The target is the bacterial ribonuclease VapC.

Target sequence: MIGLDTGFFVELLRGRLDAIEIWRQLVEGEKEAVVSCLTLFELERLSLKGAISGSEILIEGIEAVCSILWIGTPELPSQAARLSHGLGIPAFDSLILASFLAADITAVYTTDSHLESYREKGVNIIRI

Starting minibinder sequence: SEERERARALIESAARFARSISDSQLRKLSAALFLLIRIALNVLDSEVAVELESILEEYMSASPSEKRAVFERAVDLLERKIEENA

Modelled complex:
């Protein structure tokens, strides 16, 4: 079970071959992945800003082949607030990281620029 | 090339996967179509991108019962375009 963040999907949309291969593995059931509900929000916002296109079909695909991590308890926002404060990272990044930690995700596919703070919390970053 | 061989294998895989999808899992067809589009944009020209965008619009507006037929047309287009560029 791997975690995928917004940076992974941006690279997938850009046509990065490593990301395409991971997506193929998810489509064909060779891998299982979790995605924070906040990544769905971010992809929709990027589409509304005109920064990406093709997000509607991608979001349908994510809902079909990934497990969505929802925020259903107060402990998750509290943990995210502590991560944001302690690591000096933006709110959305801290909520995504907290979601992965709460789901016991220890490996995340992402771009380096998004998740250096994940390494400080013991999450293995699998670079694409 | 190695990229084209990989693209052909991915298209074949996606087509095989789509044929196995039950009606209760039609959203997986969207995941496979997205895969095909990303493959096409990596290995084929911009003319393919225009044709695929037309098919994608049709797919997104199609009824659930029509989505498979639209998906199959995307596969047929890509298989033909890869043959032409081989």
């Amino acid at each position: 079970m791997i975690g995928l963040d917004t940076g992974f999907f941006v690279e997938l949309l850009r046509g990065r071959l490593d990301a395409i291969e991971i997506w193929r593995q998810l489509v064909e059931g060779e891998k299982e992945a979790v995605v924070s509900c906040l990544t769905l929000f971010e992809l929709e916002r990027l589409s509304l800003k005109g920064a990406i296109s093709g997000s509607e079909i991608l979001i349908e695909g994510i809902e079909a082949v990934c497990s969505i991590l929802w925020i259903g308890t107060p402990e998750l926002p509290s943990q995210a607030a502590r991560l944001s404060h302690g690591l000096g990272i933006p709110a959305f990044d801290s909520l995504i990281l907290a979601s992965f930690l709460a789901a016991d995700i220890t490996a995340v596919y992402t771009t380096d620029s998004h998740l250096e703070s994940y390494r400080e919390k013991g999450v293995n970053i699998i670079r694409i | 090339s190695e990229e084209r061989e990989r693209a052909r294998a991915l298209i074949e895989s996606a087509a095989r996967f789509a044929r196995s999808i039950s009606d209760s899992q039609l959203r997986k067809l969207s995941a496979a179509l997205f895969l095909l589009i990303r493959i096409a944009l990596n290995v084929l020209d911009s003319e393919v991108a225009v044709e695929l965008e037309s098919i994608l619009e049709e797919y997104m507006s199609a009824s659930p019962s029509e989505k498979r037929a639209v998906f199959e047309r995307a596969v047929d287009l890509l298989e033909r375009k890869i043959e032409e560029n081989a």

All structures here are computer models, and the effects on binding are estimates drawn from them that no experiment has tested.

What happens when the starting design, which serves as the first template, takes the swap N42L in its second helix? The swap is predicted to be neutral, and the template is unchanged. The binder's N42 hydrogen-bonds to the backbone of the target's G15, in a loop, and rests against the target's L17. Leucine keeps the contact with L17 but has no polar group for the hydrogen bond. A better hydrophobic match to L17 may make up for the lost bond.

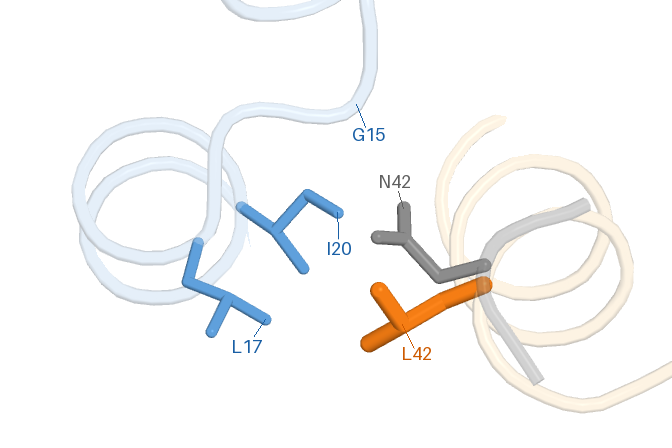
The N42L swap near the target's G15, L17 and I20, with the old side chain in gray, the new one in orange and target residues in blue. Here and below, any dashes link polar atoms that lie close in one sampled model; the discussion ignores those that don't recur across predictions.

How does S13Q, in the first helix, compare? This variant outperforms the starting design in silico and becomes the template. Serine already hydrogen-bonds to the target's E28. Glutamine keeps that bond and also lies against the glutamate, while the binder's L10 eases away from the target's R24. The longer side chain probably reaches E28 more comfortably and covers more surface while remaining polar.

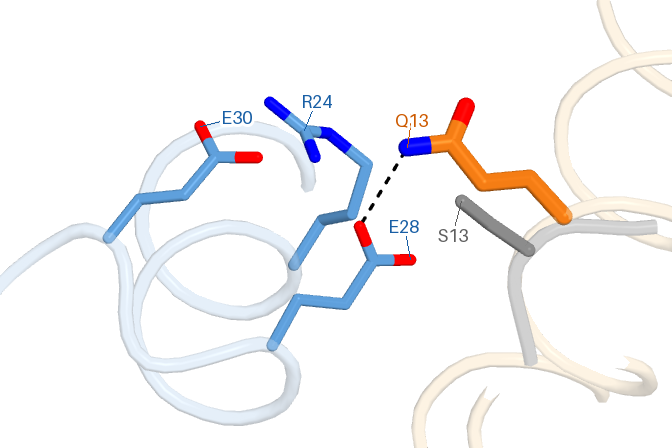
The S13Q swap with the target's R24, E28 and E30.

What does R38M do in the second helix? Predicted affinity is lower, so R38 stays. The arginine lies against the target's L12 and I20 and hydrogen-bonds to the backbone of its L13. Methionine touches L13 and I20 but gives up both the bond and L12. Arginine seems to suit this spot because its hydrocarbon stem can meet nonpolar side chains while its tip reaches the backbone, and methionine imitates only the stem.

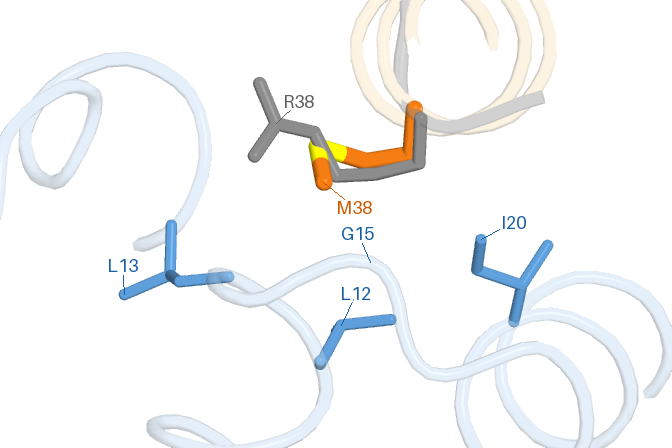
The R38M swap with the target's L12, L13, G15 and I20.

How does the design respond to F17V in the first helix? The swap is strongly disfavored by the calculation and is dropped. The binder's F17 spans the target's V27 and E28, whereas valine reaches only E28. Elsewhere, the binder's Q13 picks up the target's R24, and its Y59 loses the target's I57. Valine is probably too short to cover this patch, and its branching next to the backbone also suits a helix less well.

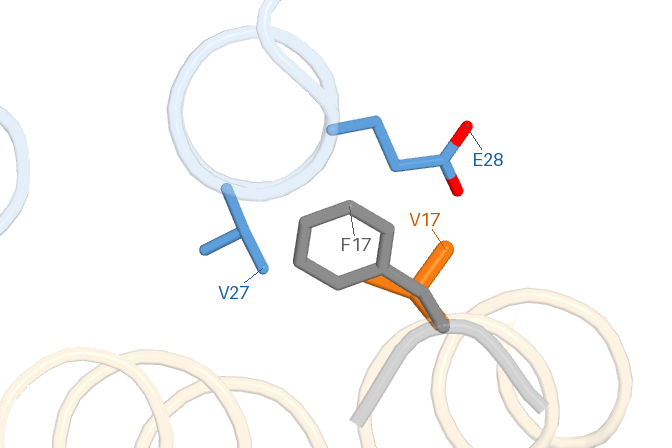
The F17V swap with the target's V27 and E28.

What is the effect of L35M in the second helix? It is expected to hurt, and the template keeps leucine. L35 sits against the target's W23, R24 and V27. Methionine retains W23 and R24 but exchanges V27 for I20. The binder's Q13 also lets go of the target's E28, and its A31 leaves the target's G61. New contacts form at the start of the first helix, where the binder's E3 and R6 meet the target's L17 and R6 makes a salt bridge with its D18. These apparently do not repay the losses, which suggests that the compact leucine seats the helices better.

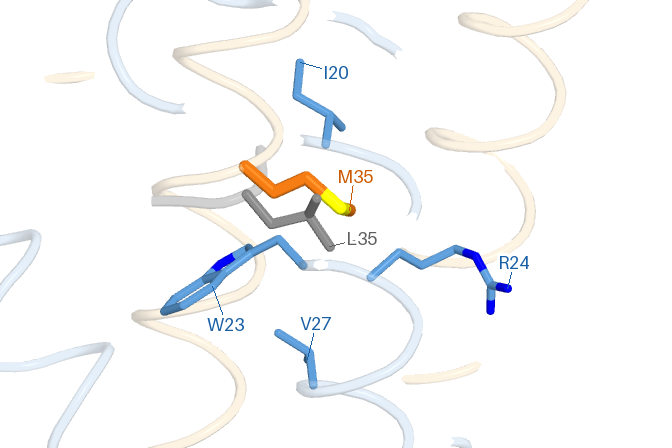
The L35M swap with the target's I20, W23, R24 and V27.

How does N42I fare in the second helix? It underperforms the template in silico and is set aside. Isoleucine replaces the hydrogen bond to the backbone of the target's G15 with a simple contact, and the binder's E3 gains a contact with the target's L17. Leucine lost the same bond at no predicted cost, so the bond alone is unlikely to explain the result. Isoleucine branches closer to the backbone and does not reach L17 as leucine did, which may leave the loss uncompensated.

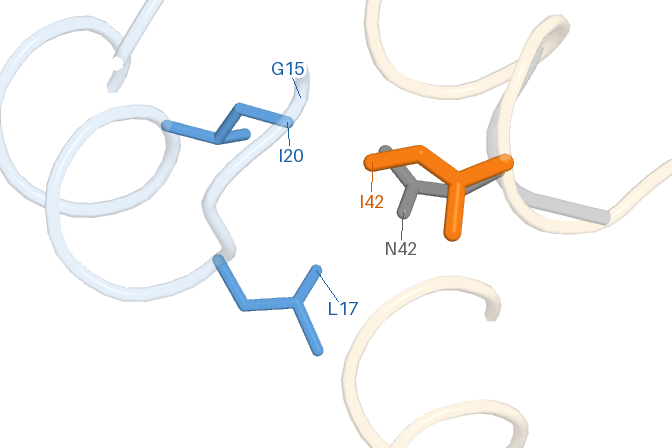
The N42I swap with the target's G15, L17 and I20.

What follows from L33K, also in the second helix? Predicted affinity is much lower, and L33 is retained. Leucine lies against the target's I57, but the lysine meets its V27 instead, and the whole binder shifts. The binder's Q13 and S30 lose their hydrogen bonds to the target's E28 and E60, respectively. New contacts appear, including a backbone hydrogen bond between the binder's A32 and the target's W23. The likely problem is that a charged side chain is a poor partner for I57, so the complex settles into a less favorable arrangement.

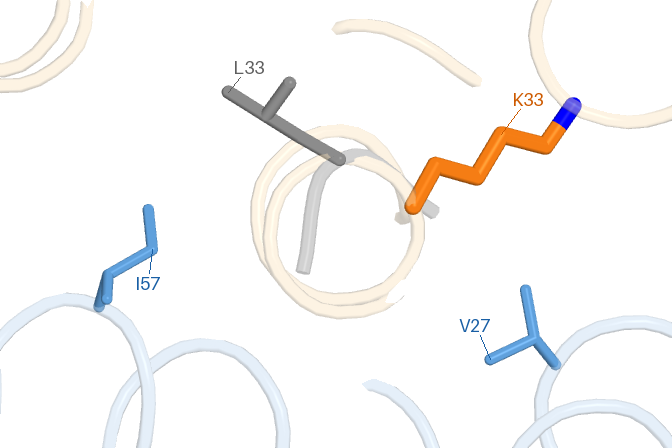
The L33K swap with the target's V27 and I57.

What does the calculation make of F17I in the first helix? The swap is predicted to be deleterious, so phenylalanine remains. Isoleucine touches the target's V27 and E28, just as the ring does, but the binder's neighboring Q13 loses both its hydrogen bond and its packing with E28. Reaching V27 may be why the penalty is smaller than with valine. Both residues are short and branch next to the backbone, a shape that seems to fit this position poorly.

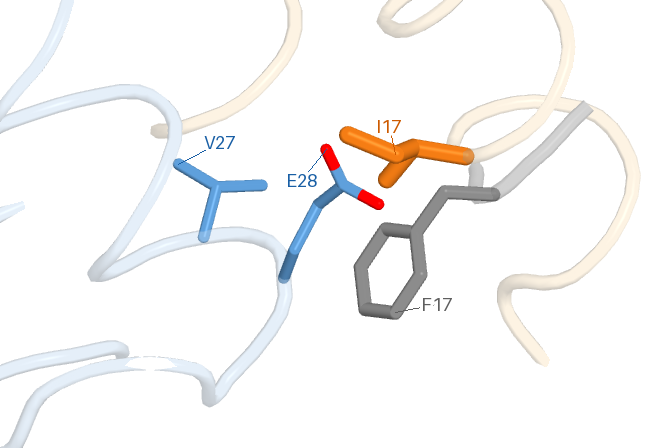
The F17I swap with the target's V27 and E28.

Where does L10V, earlier in the same helix, leave the design? The calculation disfavors it, and it is not carried forward. In the template, L10 only grazes the target's R24. Valine makes firmer contact there, but the binder's F17 loses its contact with the target's E28. The smaller, branched residue may alter how the first helix lies, so that a local gain comes with a loss farther along.

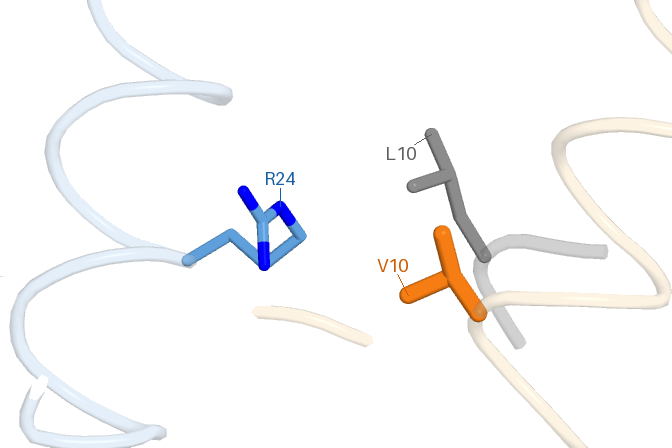
The L10V swap with the target's R24.

What comes of N42Y in the second helix? This variant underperforms in silico by a wide margin, and N42 stays. Tyrosine gives up the hydrogen bond to the target's G15 and lies against its L17. The binder's L10 and S30 also gain contacts, with the target's R24 and I57, respectively. The contacts do not explain so large a drop, since leucine also touched L17 without the bond. The ring may simply be too bulky for the space beside the loop.

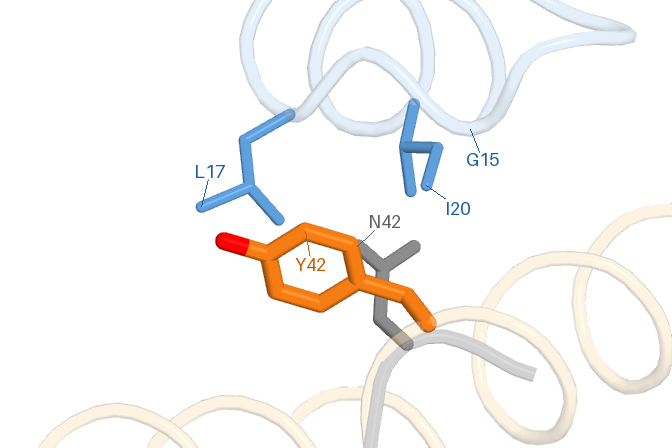
The N42Y swap with the target's G15, L17 and I20.

How does R27K, near the start of the second helix, affect the design? Predicted affinity is higher, and this variant, carrying S13Q+R27K, becomes the template. R27 formed a salt bridge with the target's E63 in the starting model, but in the S13Q model it only brushes E63 and A64. Lysine makes that salt bridge and also lies along the target's E60. The charge is the same, so the gain probably comes from geometry, with the slimmer lysine placing its positive tip better among the glutamates.

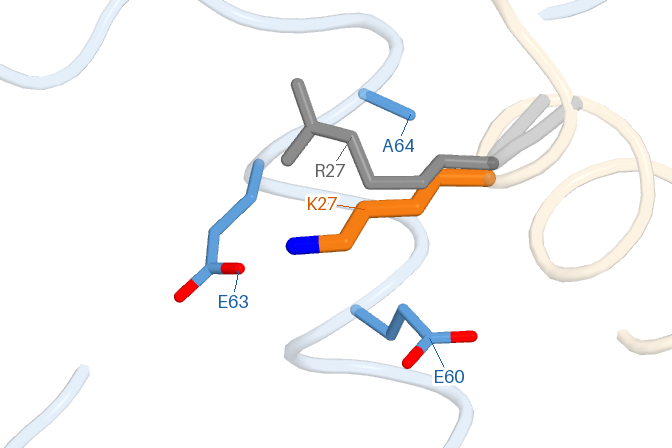
The R27K swap with the target's E60, E63 and A64.

What happens with L56Y in the third helix? The swap is predicted to be strongly deleterious and is discarded. L56 rests on the target's I57. Tyrosine keeps that contact, touches the target's G54 and hydrogen-bonds to its backbone. The contacts therefore do not account for the outcome. The large ring might crowd the loop or the binder's own helices, and an added hydrogen bond need not improve a design.

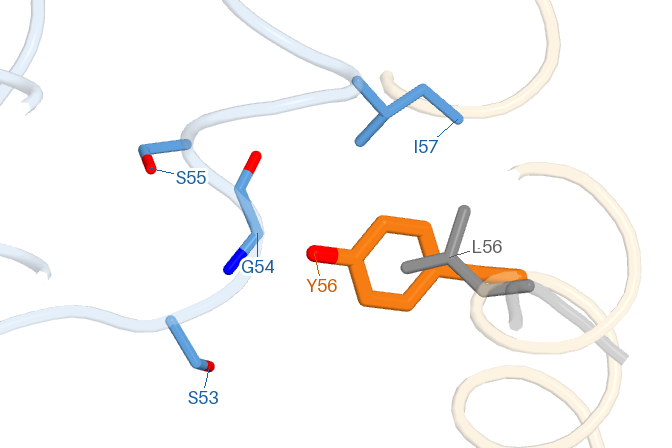
The L56Y swap with the target's S53, G54, S55 and I57.

How does R38F in the second helix compare with the template? Predicted affinity is about the same, and the template stands. Arginine's contacts with the target's L12, L13 and I20 disappear, the phenylalanine finds no consistent partner, and the binder adopts a different pose. Because the result describes another arrangement, it does not show that a ring can do arginine's job in the original one.

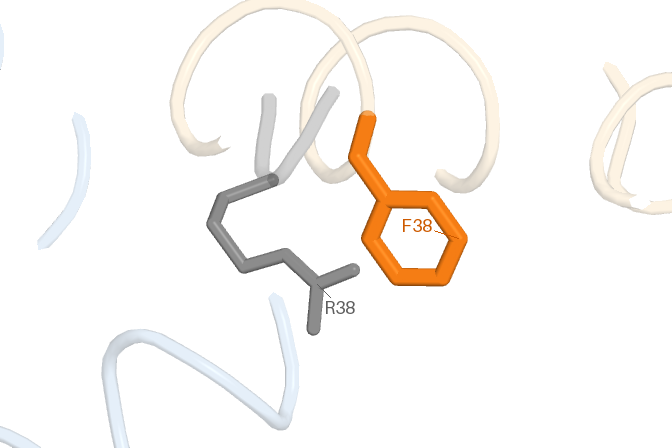
The R38F swap, with the old binder laid onto the new pose and no target residue close enough to be drawn.

What does L10M do in the first helix? It is expected to make no real difference, so leucine is kept. Leucine skims the target's R24, and methionine skims its E21 and R24. This position appears to lie at the rim of the interface. Together with the valine result, this suggests that the position tolerates residues that sit well in a helix and gains little from extra reach.

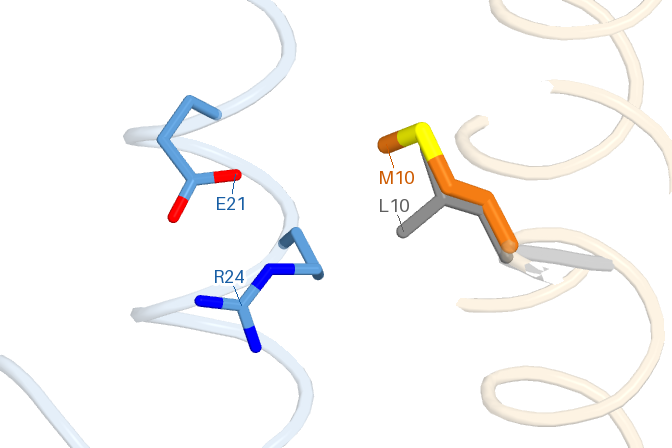
The L10M swap with the target's E21 and R24.

What is the outcome of F17K in the same helix? The variant performs on a par with the template in silico and does not replace it. Lysine loses the ring's contact with the target's V27 but lies against its E28 and forms a salt bridge with it. The binder's Q13 loses its hold on E28, and its A31 loses the target's V65. The new charge pairing may offset these losses. Unlike valine and isoleucine, lysine is long and unbranched, so reach and shape may matter more here than hydrophobicity.

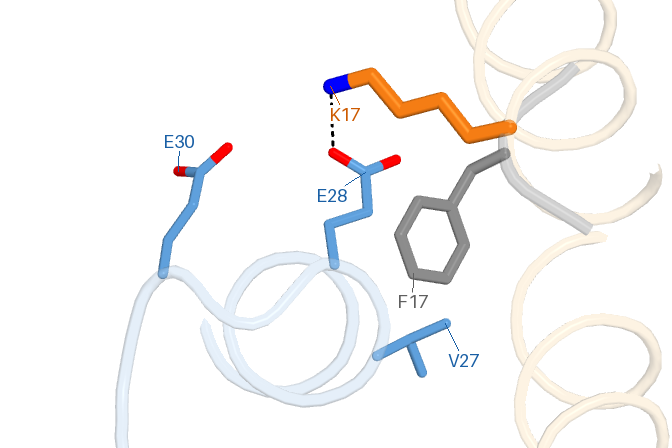
The F17K swap with the target's V27, E28 and E30.

How does the design take I39V in the second helix? The swap is expected to hurt, and I39 stays. Either residue makes only glancing contact with the target's I20. The differences lie elsewhere: the binder's K27 loses its salt bridge to the target's E63, and its L35 loses the target's V27. Isoleucine may help support or position the helix, so that removing even a methyl group is felt at a distance.

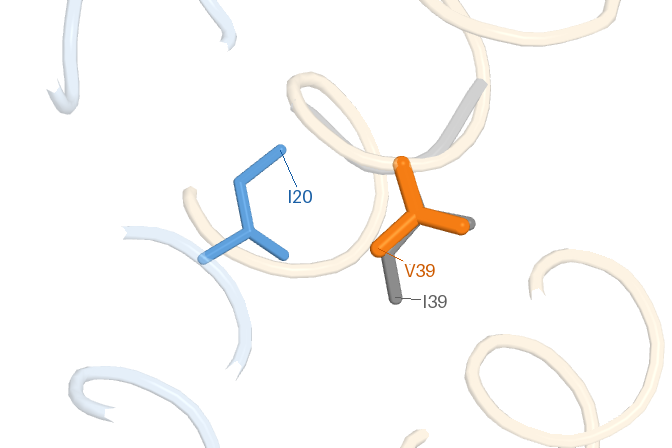
The I39V swap with the target's I20.

What results from A32M in the second helix? The calculation disfavors it heavily, and alanine is retained. A32 is only just in touch with the target's V27, while methionine presses against its V27 and E28. The binder's Q13 loses E28, and its K27 no longer lies along the target's E60. As with L35M, the binder's E3 and R6 gain contacts around the target's L17 and D18. The larger side chain probably acts as a wedge, tilting the binder away from more useful interactions.

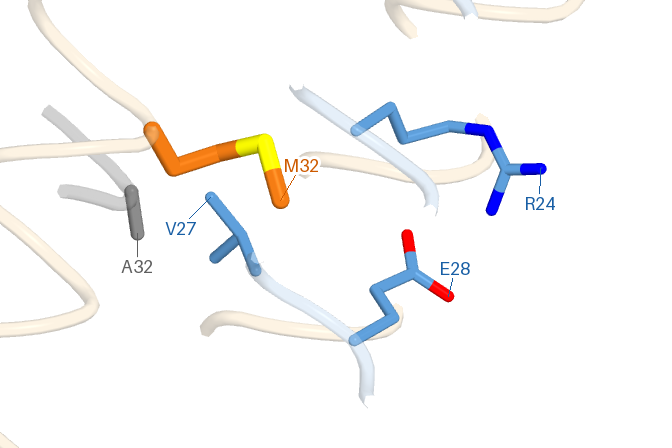
The A32M swap with the target's R24, V27 and E28.

The best design overall carries S13Q+R27K. It far outperforms the starting design in silico, and its interface is modeled with confidence.

Final sequence: SEERERARALIEQAARFARSISDSQLKKLSAALFLLIRIALNVLDSEVAVELESILEEYMSASPSEKRAVFERAVDLLERKIEENA

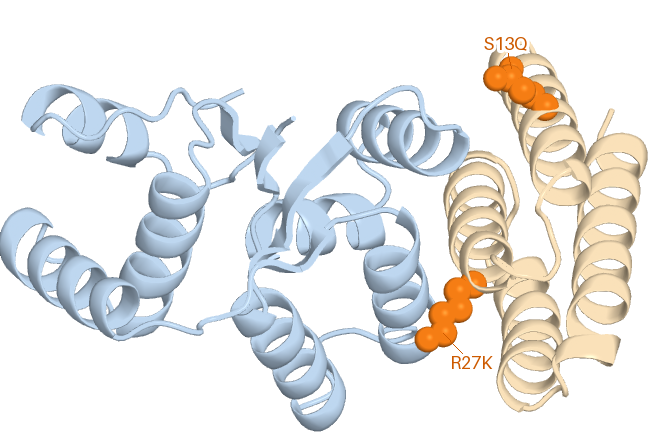
The final complex, with the target in pale blue, the binder in pale orange and the side chains changed from the start as orange spheres.

The predictions favor a binder with a closely fitted hydrophobic center and polar partners for the glutamates around it. In the second helix, A31, F34 and L35 surround the target's W23, with F34 also reaching its L12, L13 and L58. L33, L56, Y59 and M60 cover the target's I57. Of these, A31, F34, Y59 and M60 were never swapped, so their roles rest on the modeled contacts alone. Leucine is favored over the alternatives tried at 33, 35 and 56, as are the small alanine at 32 and isoleucine at 39.

Around this center, the calculation favors glutamine at binder position 13 for the target's E28 and lysine at 27 for its E60 and E63, with S30 also hydrogen-bonding to E60. Position 17 appears to need reach, supplied by either phenylalanine or lysine. Arginine at 38 and asparagine at 42 bond to the target's backbone at L13 and G15, although leucine does about as well at 42.

The predictions argue against a charge at binder position 33, extra bulk at 32, tyrosine at 42 or 56, and methionine at 35 or 38. They also disfavor valine at 10, 17 or 39 and isoleucine at 17 or 42. A new contact is best judged by what happens across the whole interface, since several variants gain one while predicted affinity falls.